# Swaps in a nanobody against a MurT ligase domain-containing protein

The target is a MurT ligase domain-containing protein from Frisingicoccus sp.

Target sequence: MKNPLKNLFGKKEKISEQWPSEEKVDREVIGQWNIVTFYSMEKDPKRSEAVLKMIAEETEDCTVILMDYNQREQIQGSENVGFIYDAEYEYLCRSHIKQVITVGKRCYDYKMRCLLADVPEEQIDTAFQISDAAELVKLSEVKNICFVISPSTRFEVEQIRTKLTVRMKKGAVE

Starting nanobody, numbered sequentially along the chain: QVQLQESGGGLVQAGGSLRLSCAASGNIELFPIAGWYRQAPGKEREFVAAITSRGITVYADSVKGRFTISRDNAKNTVYLQMNSLKPEDTAVYYCASFLYQYWGQGTQVTVSS

Here is the predicted structure of the unmutated complex.
């Protein structure tokens, strides 16, 4: 476990990386865009739904990136994907939500759920590989880039955010 | 108490076709969403295709255009038509019910060159 800015209290830094017990939102301004991080929880459909409702109540045009699955889960006969189907993804059917990107090992499950919620297929982009996701973001069409994340996807999300930030800083110069 | 029963696997030459079937037994129905996953030796189980009761389908990029998922509502059965099979399609194929997390025991598909 290494936190580059947090583990220098001698050897015992106790700043907890505890996941928020409630829905939490962090905002970071980069150029003309906001990166908005919604702290969801894997296998928790009530929390996923609460996050989606918060996104539906935002006012700025946005891209929503769905990554609140369990990155460490092996897909096998005992796994439960109910959280994707038990939450109200119909909240994503709002005019300000210009794009939904489904990412990672559950990206096809998210895509199915969004289609069932009547999100227009042309608004859904899908990336199975983490490395492909940042390029899908339509930066010219939105102000907010909303990440929906879980504890186990934190580092994968950071990979996407880093690549996206490079694009944003180049766009901000112009 | 609910069991999903896969059938239709086997050995086939590259370029060939197979049709997999998945039927529920007991008192469960294939509910709004059912689909197929596969697992090759040494790899994680991966999504192949899914279909809803409304007929909406989704395919993994690796199988799109070659595989077709369908369902027979009267028989509560889901099918996977696999055409233009490649050696990389070799895997155990599992039928899954997404809402209740039921899985079949799997059917082996082996594609030889």
């Amino acid at each position: 476990m290494k936190n580059p800015l947090k583990n220098l209290f001698g050897k015992k830094e106790k700043i907890s990386e505890q996941w928020p017990s409630e829905e939490k939102v962090d905002r970071e301004v980069i150029g003309q865009w906001n990166i908005v991080t919604f702290y969801s929880m894997e296998k928790d459909p009530k929390r996923s739904e609460a996050v989606l409702k918060m996104i539906a109540e935002e006012t700025e045009d946005c891209t929503v990136i769905l990554m609140d699955y369990n990155q460490r889960e092996q897909i096998q006969g005992s796994e439960n994907v109910g959280f994707i189907y038990d939450a109200e993804y119909e909240y994503l059917c709002r005019s300000h939500i210009k794009q939904v990107i489904t990412v990672g090992k559950r990206c096809y499950d998210y895509k199915m759920r969004c289609l069932l919620a009547d999100v227009p297929e042309e608004q859904i982009d899908t990336a199975f590989q983490i490395s492909d996701a940042a390029e899908l973001v339509k930066l010219s069409e939105v102000k907010n880039i909303c990440f929906v994340i879980s504890p186990s996807t934190r580092f994968e999300v950071e990979q996407i955010r880093t690549k996206l930030t490079v694009r944003m800083k180049k766009g901000a110069v112009e | 108490q609910v069991q999903l029963q896969e059938s239709g696997g086997g050995l086939v030459q590259a370029g060939g076709s197979l049709r997999l079937s998945c039927a529920a037994s007991g008192n469960i129905e294939l509910f709004p969403i059912a689909g197929w996953y596969r697992q090759a030796p040494g790899k994680e189980r991966e999504f192949v295709a899914a279909i809803t009761s409304r007929g909406i389908t989704v395919y993994a990029d690796s199988v799109k255009g070659r595989f077709t998922i369908s369902r027979d509502n009267a028989k509560n059965t889901v099918y996977l038509q696999m055409n233009s099979l490649k050696p990389e399609d070799t895997a155990v194929y599992y039928c899954a019910s997404f809402l209740y997390q039921y899985w079949g025991q799997g059917t082996q598909v082996t594609v030889s060159s």

Every structure and every change in binding described here comes from computation, not from measurement.

## I28T

How would you describe the impact on binding of I28T, in the binder's CDR1 loop?

Result: Negative, by prediction. The swap replaces a hydrophobic side chain with a smaller, polar one. Neither version can be placed reliably on the target, so contacts cannot explain the loss. The starting design remains the parent sequence.

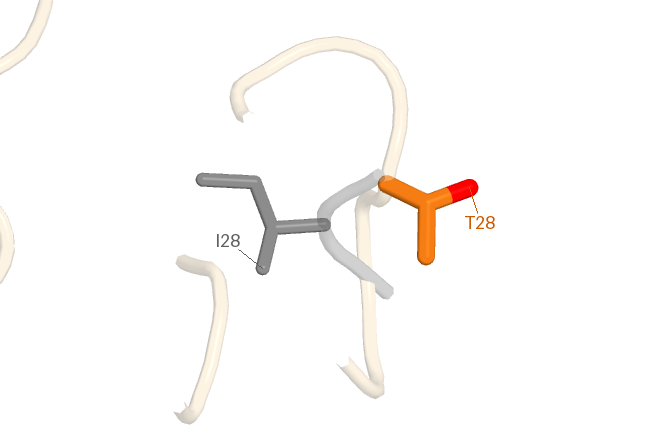
I28T, with the old binder laid onto the new pose, the old side chain gray and the new one orange; target residues, blue in close-ups, are too distant to be drawn. The close-ups each come from a single predicted structure, whose polar contacts are dashed; a bond that most other predictions lack is treated as absent in the text.

## A50I

Imagine a binder that differs from the parent sequence only by A50I, in CDR2. How would its affinity compare?

Result: Its predicted affinity is lower, so A50 stays. Isoleucine adds branched bulk where alanine has only a methyl group, but with no dependable model of either complex, crowding is only a guess.

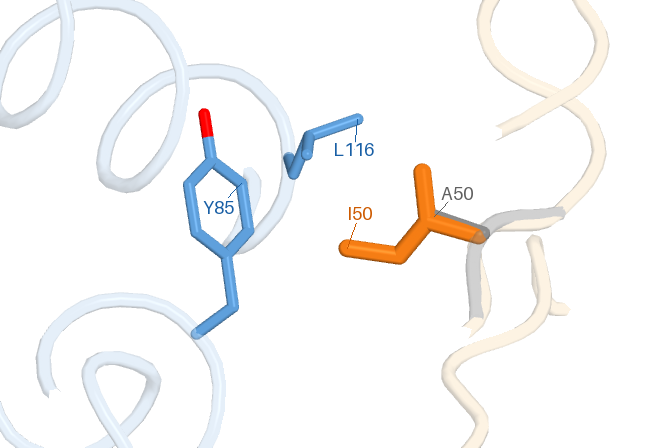
A50I, with the old binder laid onto the new pose, and target residues Y85 and L116.

## V58I

Is the V58I variant, changed in CDR2, predicted to bind the target more strongly?

Result: No, it is predicted to bind more weakly, and the swap is dropped. The side chain stays hydrophobic and grows by just one carbon. How either binder sits on the target is uncertain, which leaves the cause open.

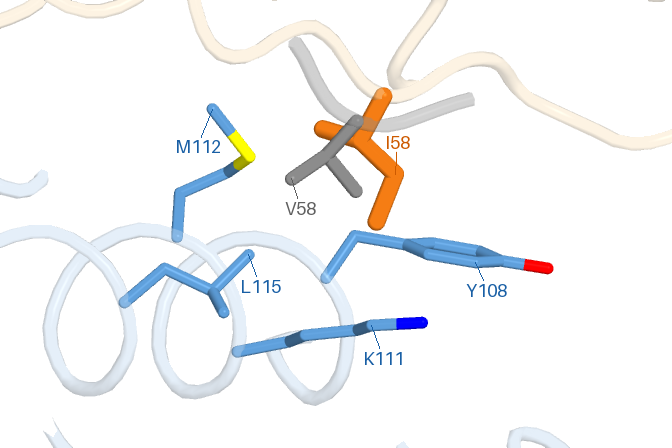
V58I with target residues Y108, K111, M112 and L115.

## I33L, A50N, R54Y and I56W

Rank a variant combining I33L in CDR1 with A50N, R54Y and I56W in CDR2 against the parent sequence: which binds more strongly?

Result: The parent sequence is computed to bind more strongly, and it is retained. The variant reshapes a hydrophobic side chain, adds an amide and brings in two aromatics, yet still finds no clear binding position. No single swap can be blamed.

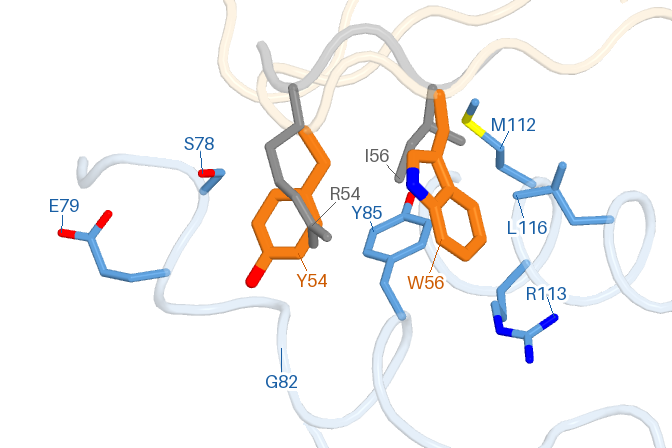
I56W and R54Y, with the old binder laid onto the new pose, and target residues including Y85, M112, R113 and L116.

## V58W

Would ordering V58W give me a better binder than I have now?

Result: No, the prediction is a worse binder, so V58 stays. Neither complex is modelled firmly enough to read contacts from. Still, both tryptophan and isoleucine do worse than valine, which suggests that this CDR2 position has little use for extra bulk.

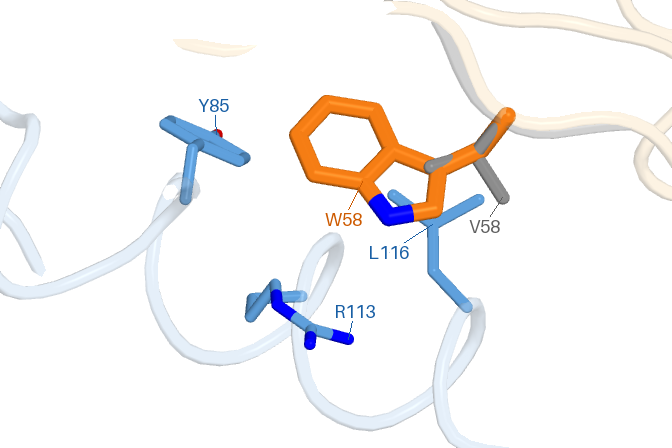
V58W, with the old binder laid onto the new pose, and target residues Y85, R113 and L116.

## I51N

How would you describe the impact of I51N, in CDR2, on binding?

Result: Positive, by prediction, and this variant becomes the parent sequence. The previously unplaced binder now takes a defined position on the target. Its new, polar N51 only grazes the target's M112, too little to explain the gain, so the effect may be indirect, perhaps through the shape of the loop.

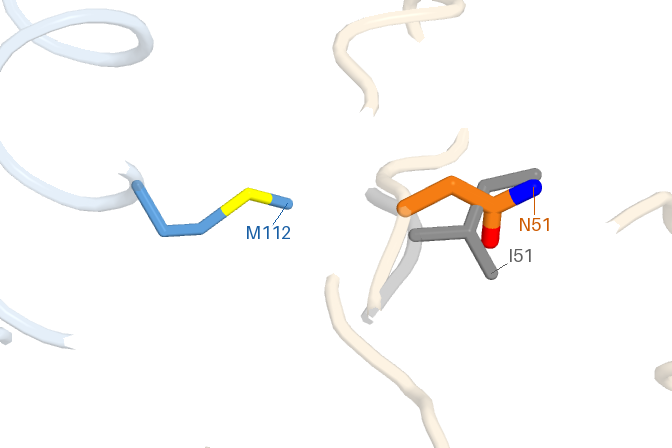
I51N with target residue M112.

## A50L

Suppose the new parent sequence is changed only by A50L. How would its affinity compare?

Result: The modelled affinity is far lower, and the swap is discarded. In the parent, the binder's A50 rests against the target's M112; with leucine, the binder no longer docks convincingly. Together with A50I, this suggests that a methyl group fits here and larger side chains do not.

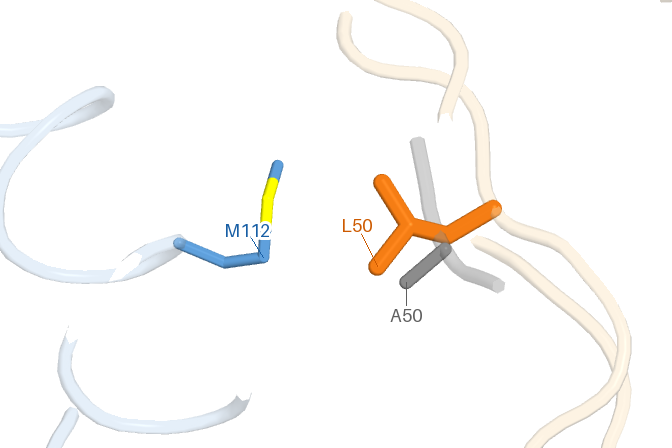
A50L with target residue M112.

## V58Q

Is the V58Q variant predicted to bind the target more strongly?

Result: No, it is predicted to bind far more weakly, so the parent sequence stands. The binder's V58 nestles against Y108, K111 and M112 on a target helix, and with glutamine the binding position becomes uncertain. Glutamine is longer and more polar than valine. All three replacements tried here are larger and all lose, so this patch probably prefers a compact hydrophobic group.

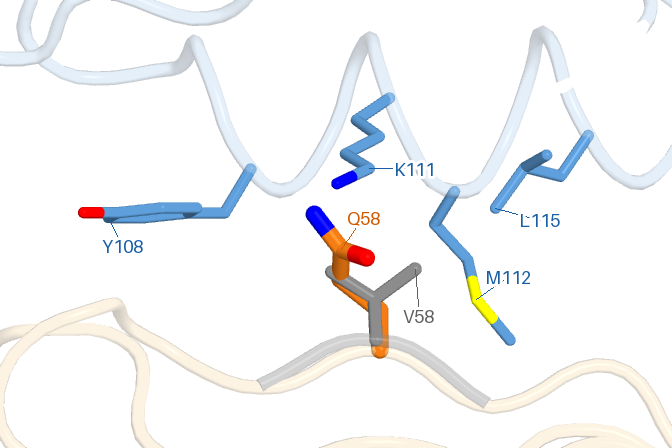
V58Q, with the variant laid onto the earlier design's pose, and target residues Y108, K111, M112 and L115.

## L99G

Rank L99G, in CDR3, against the parent sequence: which binds more strongly?

Result: The variant is predicted to be far stronger, and L99G joins I51N in the parent sequence. The binder's L99 only brushes the target's Y85, and G99 makes no lasting contact at this stage, so direct contacts do not account for the gain. Glycine has no side chain and allows unusual backbone angles, which may let CDR3 settle closer to the target.

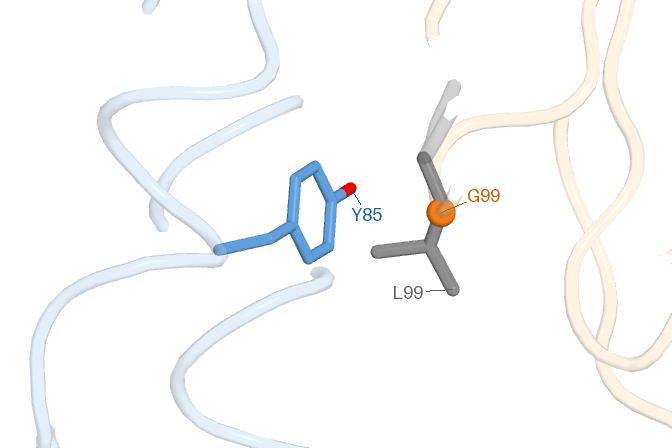
L99G with target residue Y85.

## Q101E

Would ordering Q101E, another CDR3 swap, give me a better binder?

Result: No, a worse binder is expected, and Q101 is kept. The binder's glutamine lies against the target's N80 and hydrogen-bonds to the backbone of its V81, whereas glutamate holds no stable contact. Glutamate has a similar shape, but its side chain cannot donate a hydrogen bond. Its negative charge may also be unwelcome beside a target loop that carries E79.

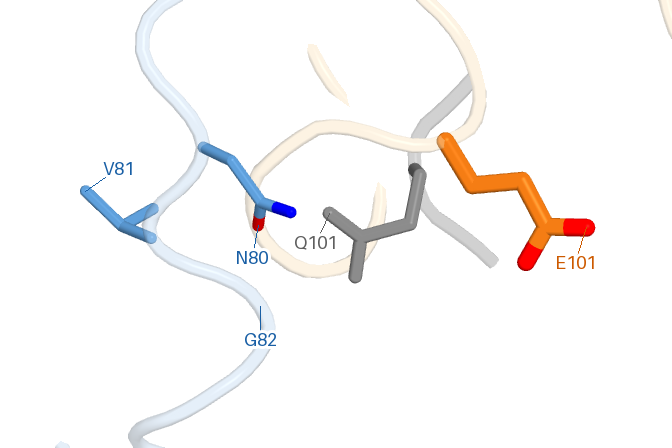
Q101E with target residues N80, V81 and G82.

## T52S

What impact does T52S, in CDR2, have on binding?

Result: A positive one, as computed, so T52S enters the parent sequence. The binder's T52 presses on the target's L116, while the smaller serine only skims M112 and L116. Elsewhere, the binder's R54 gains a hydrogen bond to the backbone of target L116, and the binder's F98 now meets target V81. Losing a methyl group may let the binder seat itself better overall.

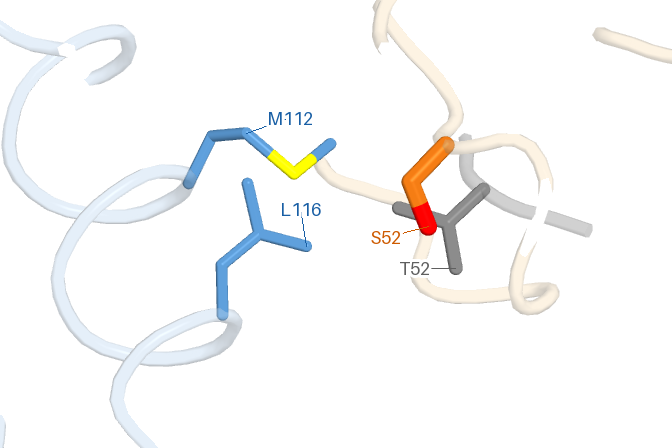
T52S with target residues M112 and L116.

## E29S

Imagine the parent sequence with only E29S added, in CDR1. How would its affinity compare?

Result: Predicted affinity is roughly unchanged, and the swap is not carried forward. Neither glutamate nor serine engages the target consistently, which probably explains why removing the charge matters little. The binder's W103 gains a hydrogen bond to the backbone of target G77, while the binder's Q101 loses its bond to target V81.

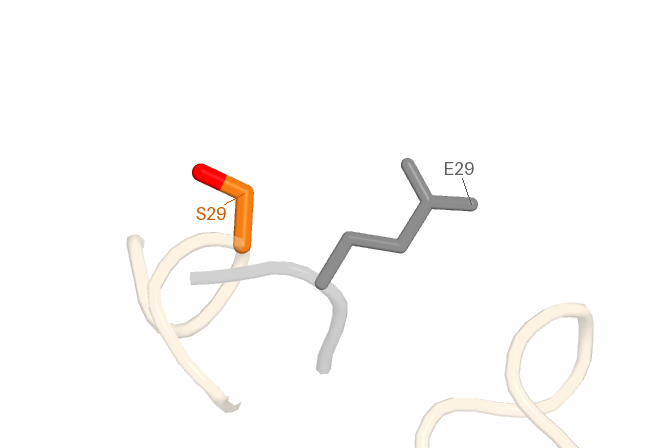
E29S, with no target residue near enough to be drawn.

## S53Y

Is the S53Y variant, changed in CDR2, predicted to bind more strongly?

Result: No, its predicted binding is comparable, so S53 stays. Serine has no persistent partner on the target, and the much larger tyrosine finds none either. The hydrogen bond from the binder's Q101 to the target's V81 again disappears without evident cost, so losing that bond is unlikely to be the whole explanation for Q101E.

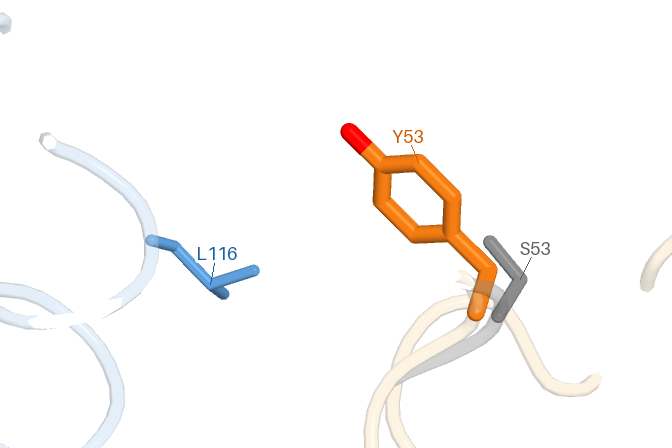
S53Y with target residue L116.

## F98N

Rank F98N, in CDR3, against the parent sequence: which binds more strongly?

Result: Neither; they are modelled as about equivalent, and the parent sequence is unchanged. The binder's F98 ring leans on the target's V81 and Y85, contacts that asparagine gives up. The binder's Q101 also loses its bond to target V81, while the binder's Y37 gains contact with target I75. Either the ring contributes little or the rearrangement makes up for it.

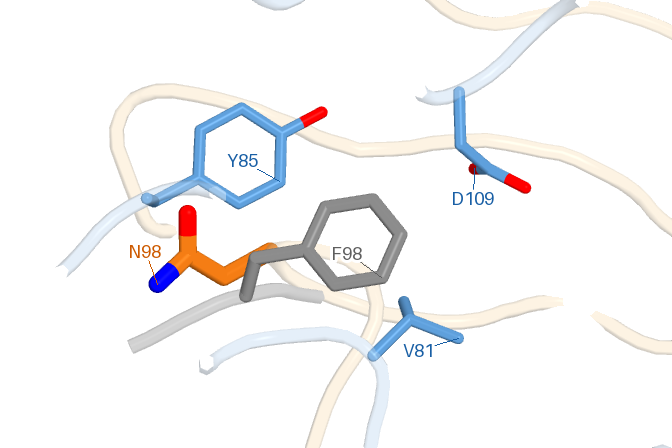
F98N with target residues V81, Y85 and D109.

## I28T, P32N, N51I and R54K

Would ordering a variant with I28T and P32N in CDR1, plus N51I and R54K in CDR2, give me a better binder?

Result: Yes, a better binder is predicted, and all four swaps are kept. Binder positions 28 and 32 have no regular contact with the target before or after. Position 51 returns to isoleucine and still only grazes target M112, and K54 lacks the hydrogen bond that arginine makes to the backbone of target L116.

The framework contacts shift as well. The binder's Y37 now sits against target Q76 and G77, and the backbone of the binder's F47 hydrogen-bonds to target Q76. Gone are the hydrogen bonds from binder Y37 to target D109 and from the binder's D61 backbone to target Y108, along with a salt bridge between binder E44 and target K105.

No one swap can take the credit. I28T loses when tried alone on the starting design, and N51I undoes an earlier winner, so their effects may depend on the surrounding sequence or be outweighed by the other swaps.

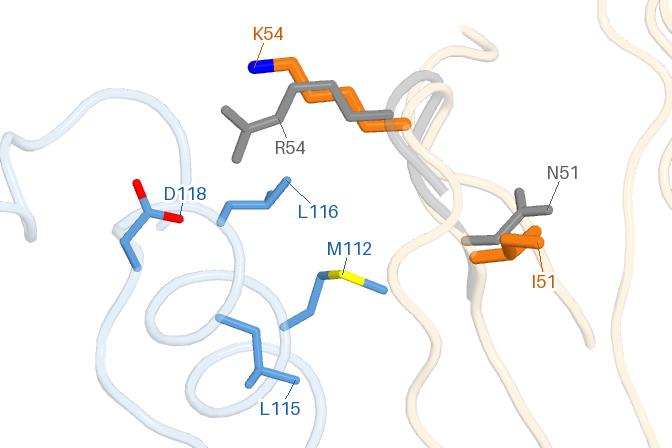
R54K and N51I with target residues M112, L115, L116 and D118.

## What does this target want from a binder?

The best design overall carries I28T, P32N, T52S, R54K and L99G. It is predicted to bind far better than the starting nanobody, and its interface is modelled with confidence.

Best sequence: QVQLQESGGGLVQAGGSLRLSCAASGNTELFNIAGWYRQAPGKEREFVAAISSKGITVYADSVKGRFTISRDNAKNTVYLQMNSLKPEDTAVYYCASFGYQYWGQGTQVTVSS

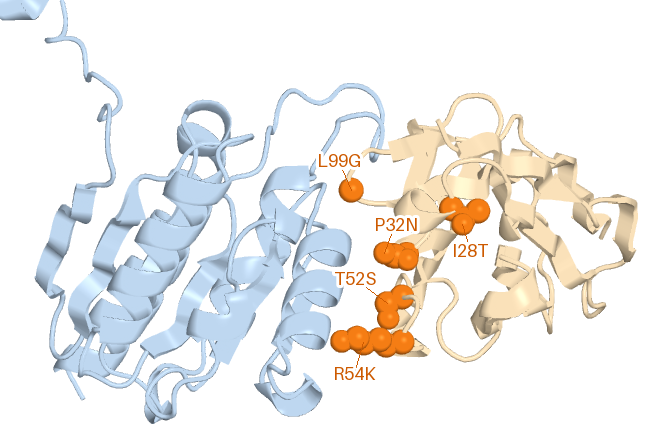
The whole final complex, with the target pale blue, the binder pale orange and the side chains that differ from the start as orange spheres.

The predictions favor hydrophobic cover for the target's helical surface around M112. Binder I33 meets target Y85, M112 and L116; binder I56 meets target M112, L115 and L116; and binder V58 meets target Y108, K111 and M112. The binder's F47 adds an aromatic contact with target Y108. Small side chains are favored in this part of CDR2: alanine at 50, serine at 52 and valine at 58.

Along the target's stretch from I75 to D86, the predictions favor close approach and hydrogen bonding. Binder G99 pairs backbone to backbone with target V81 and G82. Binder Y100 rests on target N80 and bonds to D86, while the binder's neutral Q101 lies against target E79 and bonds to the G77 backbone. Framework residues Y37, R45 and W103 cover target I75 to G77.

The predictions argue against larger side chains at binder positions 50 and 58, leucine at 99 and glutamate at 101. The swaps tried at binder positions 29, 53 and 98 make little difference to predicted binding.